The target is a phage protein from Ligilactobacillus murinus, or possibly one domain of it. The site of interest spans helices, strands and loops, and mixes acidic side chains with aromatic rings.

Target sequence: MNKKIFVREPYDMHILDEIGEQWAIVTLSDNNQERLFIGGVDFADDTEIGKDAIFANKTGSRKYYEIELALENIESIEVDN

The starting design is a helical minibinder of 71 residues: MEKEDNEARKAFRAVRYSKSARKIQTVINILKDLFDEYEDDKEVQARAFRRRLQFKIQKLEIRLAEVLAAQ

The two are predicted to dock like this:
């Protein structure tokens, strides 16, 4: 599925849950792009950064996520399998 | 599953900055048991719940290591 998901308030957590366990191209607000393996979305009360965020990695691991990326800094996510 | 998610989040927050290795390990075990309970549920929401549990377990294992290293 190559559909681009735009990450804008109010955030659709269900759609963000659906793209978990998949590689995706994440476009940031500054137009930089990262290819990340998406773990899912985590809520502000539970994140290290205190904001709603995705958690991800660059390895494809289902056990370790080294990246926590605030939703407010994401423009779009496009699944890239 | 929603009630268990709420309880898992409360337990996580109660020990996320704890200095007690025992308390942190106890919550890690609780979260792992909960992960195993939903391991075979293929619904989107259950899979997402398990992934959030896995990330909480990761954070607590890192915290546990920090506490043990400080002893």

Every structure and binding outcome here is computed, not measured. Each design is made from the current lead, the best so far, and judged against it.

Binder Arg9, in helix 1, touches target Phe43 and forms a salt bridge with Asp46. Binder Phe55, in helix 3, rests against the target's own Phe55, Tyr65 and Glu68. What does p.Arg9Lys/p.Phe55Tyr do?

Prediction: The design is far inferior by the score, and no reliable bound arrangement emerges. Keeping a charge and a ring may not be enough where exact shape matters, though either edit could be responsible.

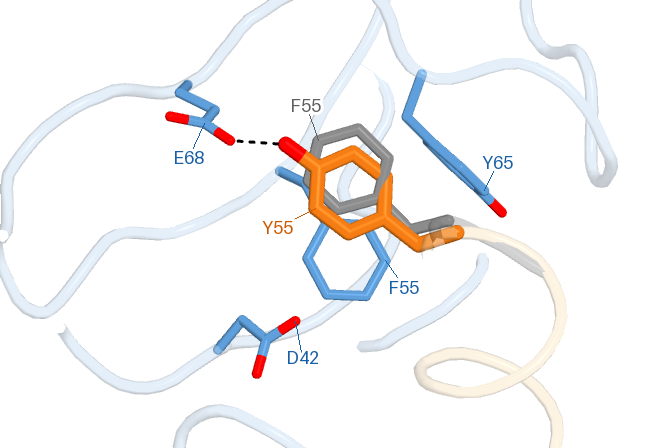
The p.Phe55Tyr edit, old side chain gray and new orange, with target Asp42, Phe55, Tyr65 and Glu68 in blue. Here and below, any dashes link polar atoms that lie close in one sampled model; the description keeps to bonds found in a majority of the models.

Binder Arg51, in helix 3, hydrogen bonds to the backbone of target Asp17 and Gly39 and lies against Gly20, Glu21, Gly39 and Phe55. What if it changes along with Arg9, the partner of target Asp46, in p.Arg9Leu/p.Arg51Lys?

Prediction: The pair is expected to be very damaging, leaving the binder's placement uncertain. Leucine cannot form a salt bridge and lysine offers fewer hydrogen bonds than arginine; either loss might matter.

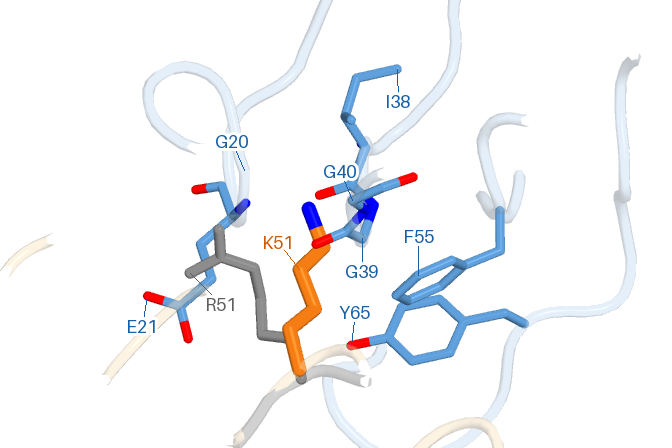
The p.Arg51Lys edit, overlaid on the earlier pose, near target Gly20, Glu21, Gly39 and Phe55.

Binder Val44, in helix 3, sits against target Asp17 and Glu18. How does p.Val44His fare?

Prediction: It is inferior by the score. His44 only grazes target Glu18, and binder Lys56 loses its bridge to target Asp42 and its packing against Asp46. The larger, polar ring probably fits less well than compact valine.

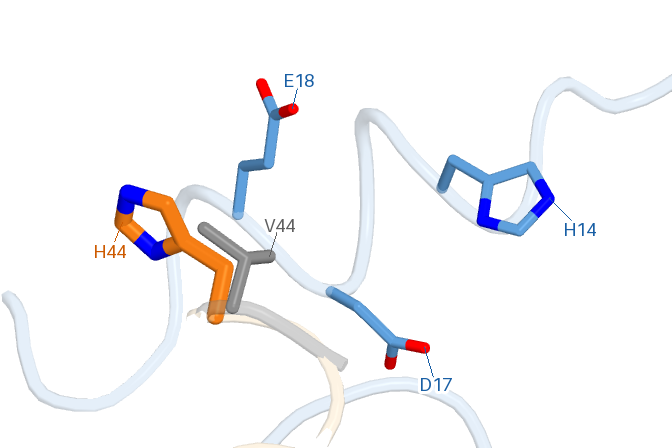
The p.Val44His edit beside target His14, Asp17 and Glu18.

Next to Arg51 and its backbone bonds, binder Arg52 pairs with target Asp17 and leans on Phe43 and Phe55. What follows from p.Arg51Phe/p.Arg52Asn?

Prediction: Together they are predicted to be severely harmful, and no trustworthy complex forms. Removing two positive charges beside acidic residues may contribute, but the edits cannot be separated.

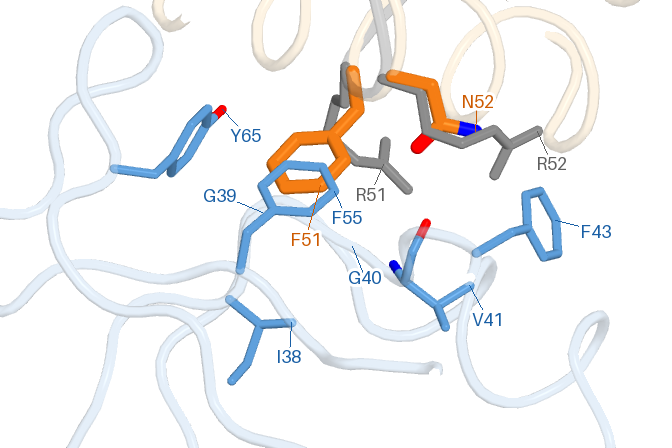
The p.Arg51Phe/p.Arg52Asn edits, overlaid on the earlier pose, with target Gly39, Val41, Phe43 and Phe55.

From a loop, binder Arg16 hydrogen bonds to the backbone of target Asp45, while binder Phe55 meets the target's aromatic rings. Where does p.Arg16Met/p.Phe55Leu leave the design?

Prediction: It ends up far inferior by the score, without a dependable docking position. Methionine cannot donate that hydrogen bond, and leucine may cover the rings less well.

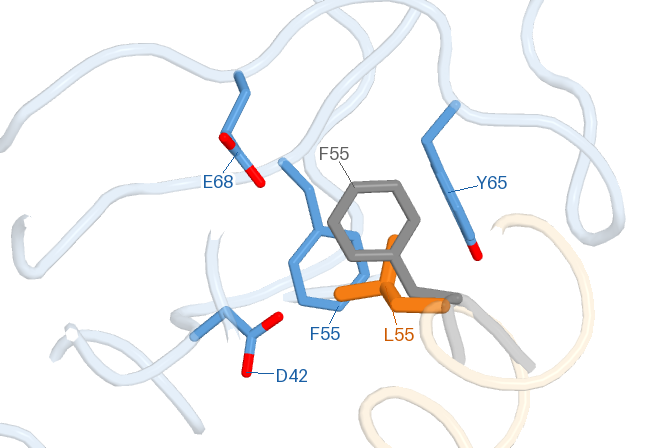
The p.Phe55Leu edit, overlaid on the earlier pose, among target Asp42, Phe55, Tyr65 and Glu68.

Binder Lys59, in helix 3, bridges target Asp42 and Glu68 and bonds to the backbone of Asp46. What happens with p.Lys59Ser?

Prediction: This edit alone is predicted to be highly damaging, and the binder cannot be placed reliably. Short, neutral serine presumably cannot link the two carboxylates.

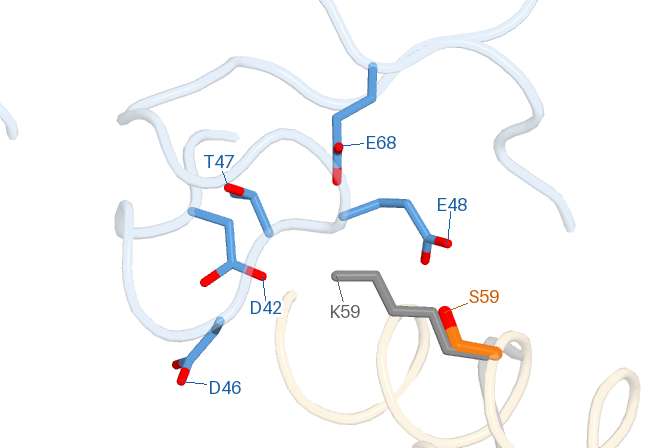
The p.Lys59Ser edit with target Asp42, Asp46 and Glu68.

And if p.Lys59Phe puts a large ring among those same target acids?

Prediction: This too is far inferior by the score, with no convincing complex. Since neither a small polar residue nor a bulky nonpolar one substitutes, lysine's charge and reach likely matter.

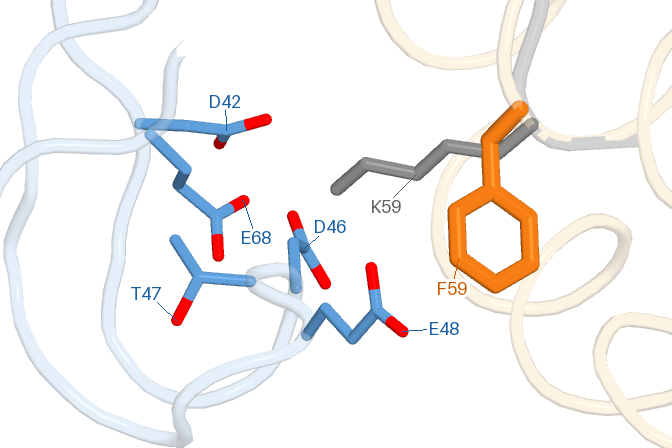
The p.Lys59Phe edit with target Asp42, Asp46 and Glu68.

What comes of p.Arg16Leu, which changes only the binder loop residue bonded to the backbone of target Asp45?

Prediction: The edit is expected to be harmful. Leu16 makes no lasting contact. Among other shifts, binder Arg9 gains a bridge to target Asp45, binder Gln54 moves from target Lys63 to Arg62, and binder Val44 leaves target Asp17. The loop's hydrogen bond may help hold the binder in register.

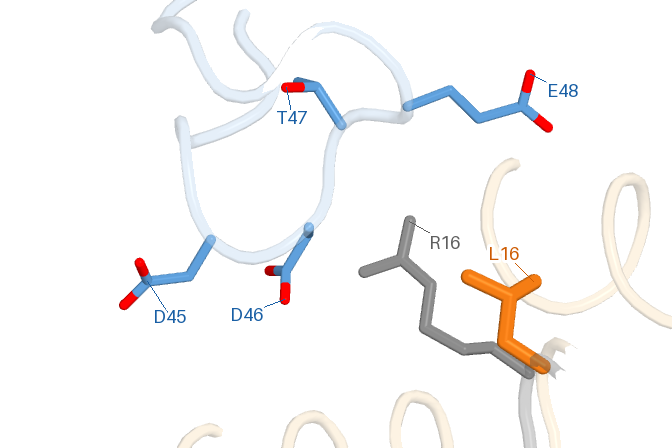
The p.Arg16Leu edit near target Asp45, Asp46, Thr47 and Glu48.

In helix 1, binder Phe12 touches target Asp46, while binder Arg13 bridges to that acid and contacts target Asp45. What about p.Phe12Trp/p.Arg13Met?

Prediction: By the score it is greatly inferior, and its binding geometry is unresolved. Added bulk, lost charge or both could be the cause.

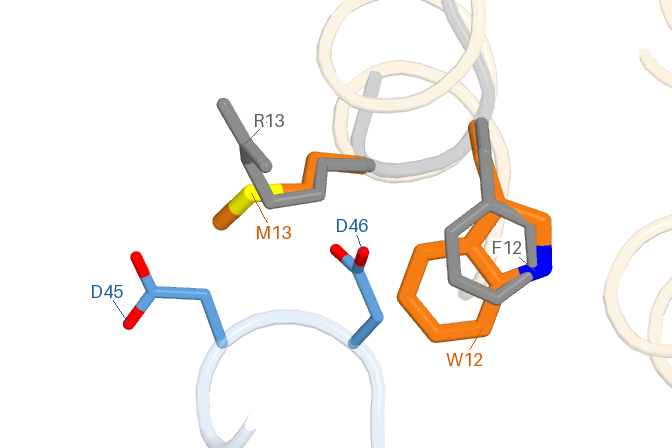
The p.Phe12Trp/p.Arg13Met edits, overlaid on the earlier pose, beside target Asp45 and Asp46.

Binder Lys56, in helix 3, forms salt bridges with target Asp42 and Asp46. How does the interface respond to p.Lys56Tyr?

Prediction: Tyrosine is predicted to be very harmful, yielding no credible bound structure. A neutral ring cannot balance these acids and may also crowd them.

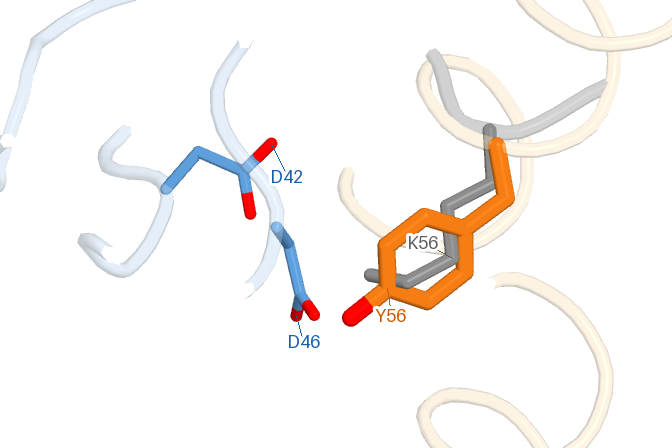
The p.Lys56Tyr edit, overlaid on the earlier pose, with target Asp42 and Asp46.

Binder Asp5, in helix 1, has no consistent contact with the target. What is the effect of p.Asp5Glu?

Prediction: The design is superior by the score and becomes the current lead, carrying Glu5 forward. Glu5 brushes target Phe43, and binder Arg52 gains contact with target Asp42. The extra methylene may supply useful reach, though so light a touch hardly explains the gain.

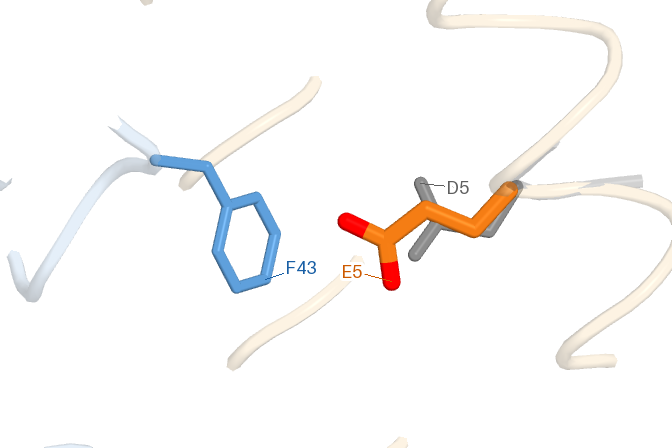
The p.Asp5Glu edit beside target Phe43.

Binder Phe12 and Arg13 still meet target Asp46, with Arg13 also against Asp45. What should we expect from p.Phe12Leu/p.Arg13Glu?

Prediction: The combination is predicted to be strongly damaging. Neither new residue keeps a stable contact, and despite some gains along helix 3, binder Arg9 loses target Phe43 and its bridge to Asp46. Glutamate plausibly repels the aspartates, although leucine may share the blame.

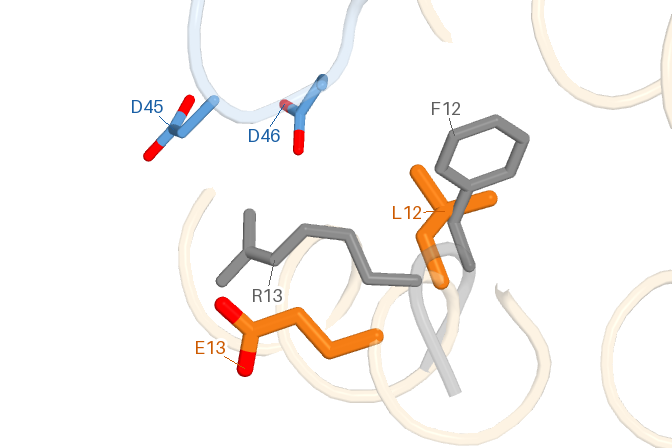
The p.Phe12Leu/p.Arg13Glu edits with target Asp45 and Asp46.

In the current lead, binder Arg16 bonds to the backbone of target Asp45, Asp46 and Thr47, and binder Ile62, in helix 3, just reaches target Tyr64. How does p.Arg16Gln/p.Ile62Trp compare?

Prediction: It is far inferior by the score, with no clear placement on the target. Glutamine may be too short for those bonds, or tryptophan too large for its position.

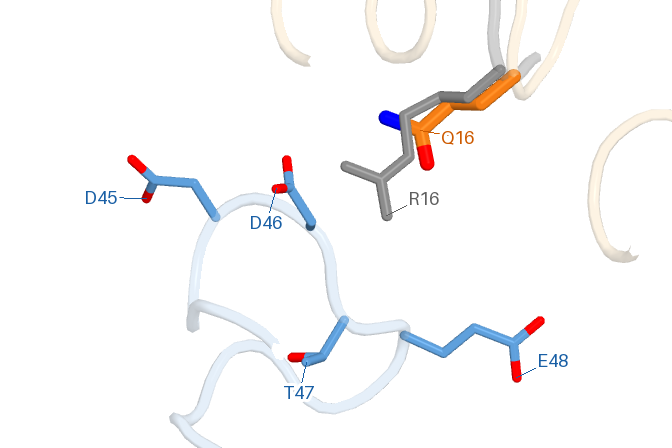
The p.Arg16Gln edit near target Asp45, Asp46, Thr47 and Glu48.

Binder Tyr17, in the loop, lightly touches target Glu48. What does p.Tyr17Arg bring?

Prediction: It is expected to be tolerated, leaving the score essentially unchanged, and is not kept. Arg17 forms a salt bridge with target Glu48, but binder Arg16 loses its bond to the backbone of target Asp46. The two changes may cancel.

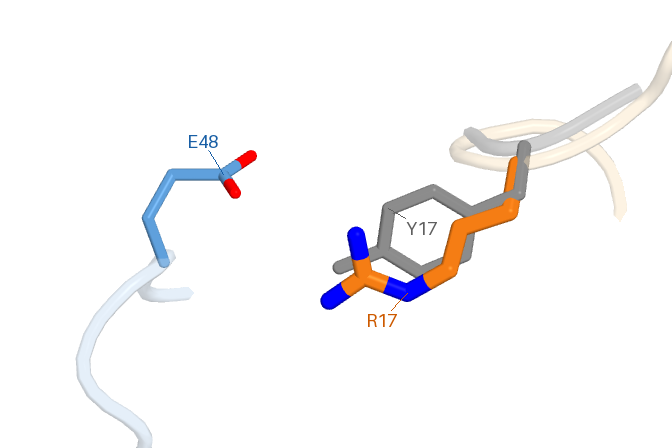
The p.Tyr17Arg edit beside target Glu48.

Suppose binder Arg13, bridged to target Asp46, changes together with binder Tyr17, at the edge of target Glu48. How does p.Arg13His/p.Tyr17Phe turn out?

Prediction: The pair is predicted to be very harmful. His13 hydrogen bonds to target Asp46, Phe17 has no regular partner, and Asp46 loses its contact with binder Phe12 and its backbone bond to binder Arg16. Mostly neutral histidine may be a poor substitute for arginine, though its effect is not isolated.

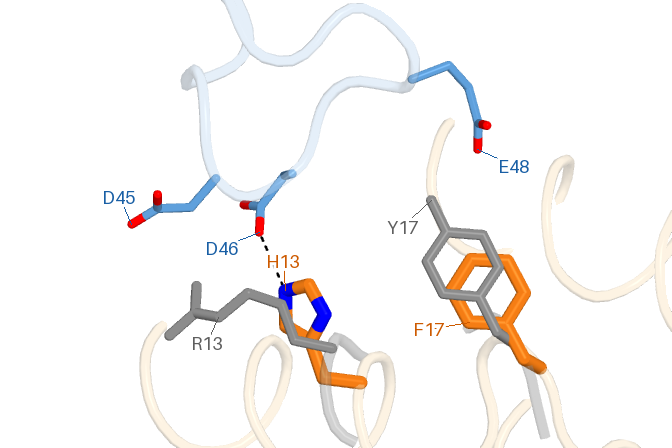
The p.Arg13His/p.Tyr17Phe edits with target Asp45, Asp46 and Glu48.

Binder Arg52 bridges to target Asp17 and contacts Asp42, Phe43 and Phe55. Nearby, binder Gln54 bonds to the backbone of target Lys63. What results from p.Arg52Asn/p.Gln54Arg?

Prediction: A design far inferior by the score, whose complex cannot be modelled with confidence. Net charge is preserved, suggesting that the placement and shape of side chains matter too.

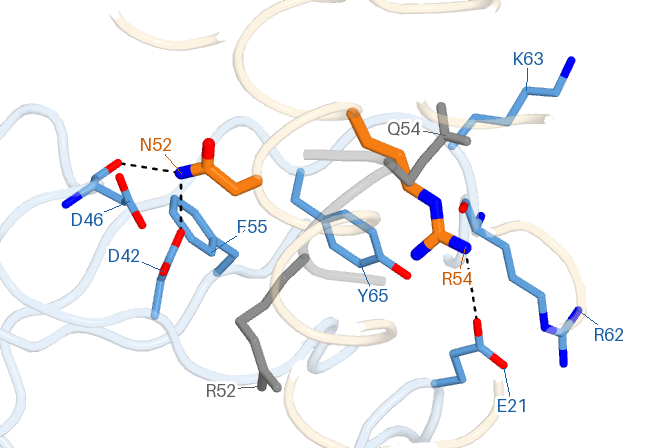
The p.Arg52Asn/p.Gln54Arg edits among target Asp42, Phe55, Arg62 and Lys63.

Binder Arg63, in helix 3, makes no persistent contact with the target. What does p.Arg63Gln do?

Prediction: It is expected to be damaging. Gln63 likewise has no steady partner, so the contacts do not explain the result.

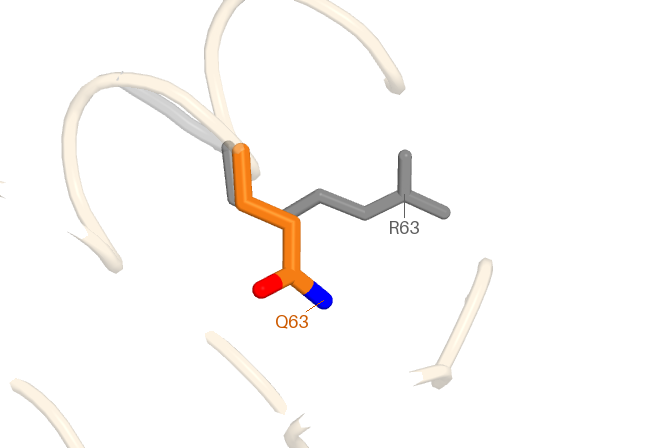
The p.Arg63Gln edit, with no target residue close enough to draw.

Binder Ile24, in helix 2, has no stable target contact, while binder Arg51 bonds to the backbone of target Asp17 and Gly39. How does p.Ile24Leu/p.Arg51Asn fare?

Prediction: The pair is predicted to be highly advantageous, and the design becomes the current lead. Asn51 hydrogen bonds to target Glu21 and the Gly39 backbone and rests against Glu21 and Phe55. Binder Arg47 now bonds to the backbone of target Asp17 and Glu18 and touches Glu21. Shorter asparagine may make room for Arg47, while Leu24, still without a steady contact, could act through the fold. Neither edit can be credited alone.

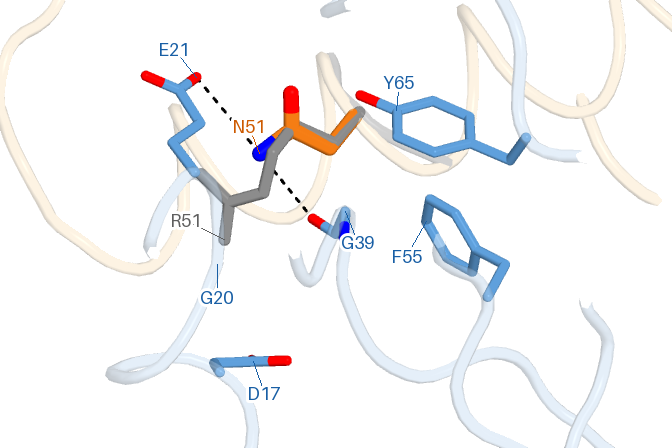
The p.Arg51Asn edit with target Asp17, Glu21, Gly39 and Phe55.

The best design overall, far superior to the start by the score, carries p.Asp5Glu/p.Ile24Leu/p.Arg51Asn: MEKEENEARKAFRAVRYSKSARKLQTVINILKDLFDEYEDDKEVQARAFRNRLQFKIQKLEIRLAEVLAAQ

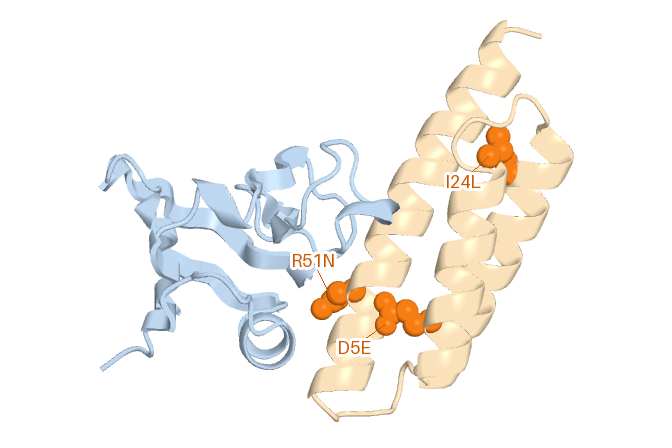
The whole final complex, target pale blue and binder pale orange, with side chains that differ from the start as orange spheres.

What, then, does this target want? The predictions favor long, positive side chains placed against its acids. The clearest cases are binder Lys56, at target Asp42 and Asp46, and binder Lys59, at target Glu68 and the Asp46 backbone. Binder Arg16 supplies backbone hydrogen bonds nearby. Binder Arg9 and Arg13 at target Asp46, binder Arg52 at target Asp17, and binder Phe55 against target Phe55 and Tyr65 also appear to carry the interface, though they change only in paired edits.

The predictions also favor binder Glu5, compact Val44, and small, polar Asn51 together with Leu24, with Arg47 reaching the target backbone. They disfavor neutral replacements for the two lysines, a nonpolar residue at binder position 16, glutamine in place of binder Arg63, and combinations that give up Arg9, Arg13, Arg52 or the binder's Phe55.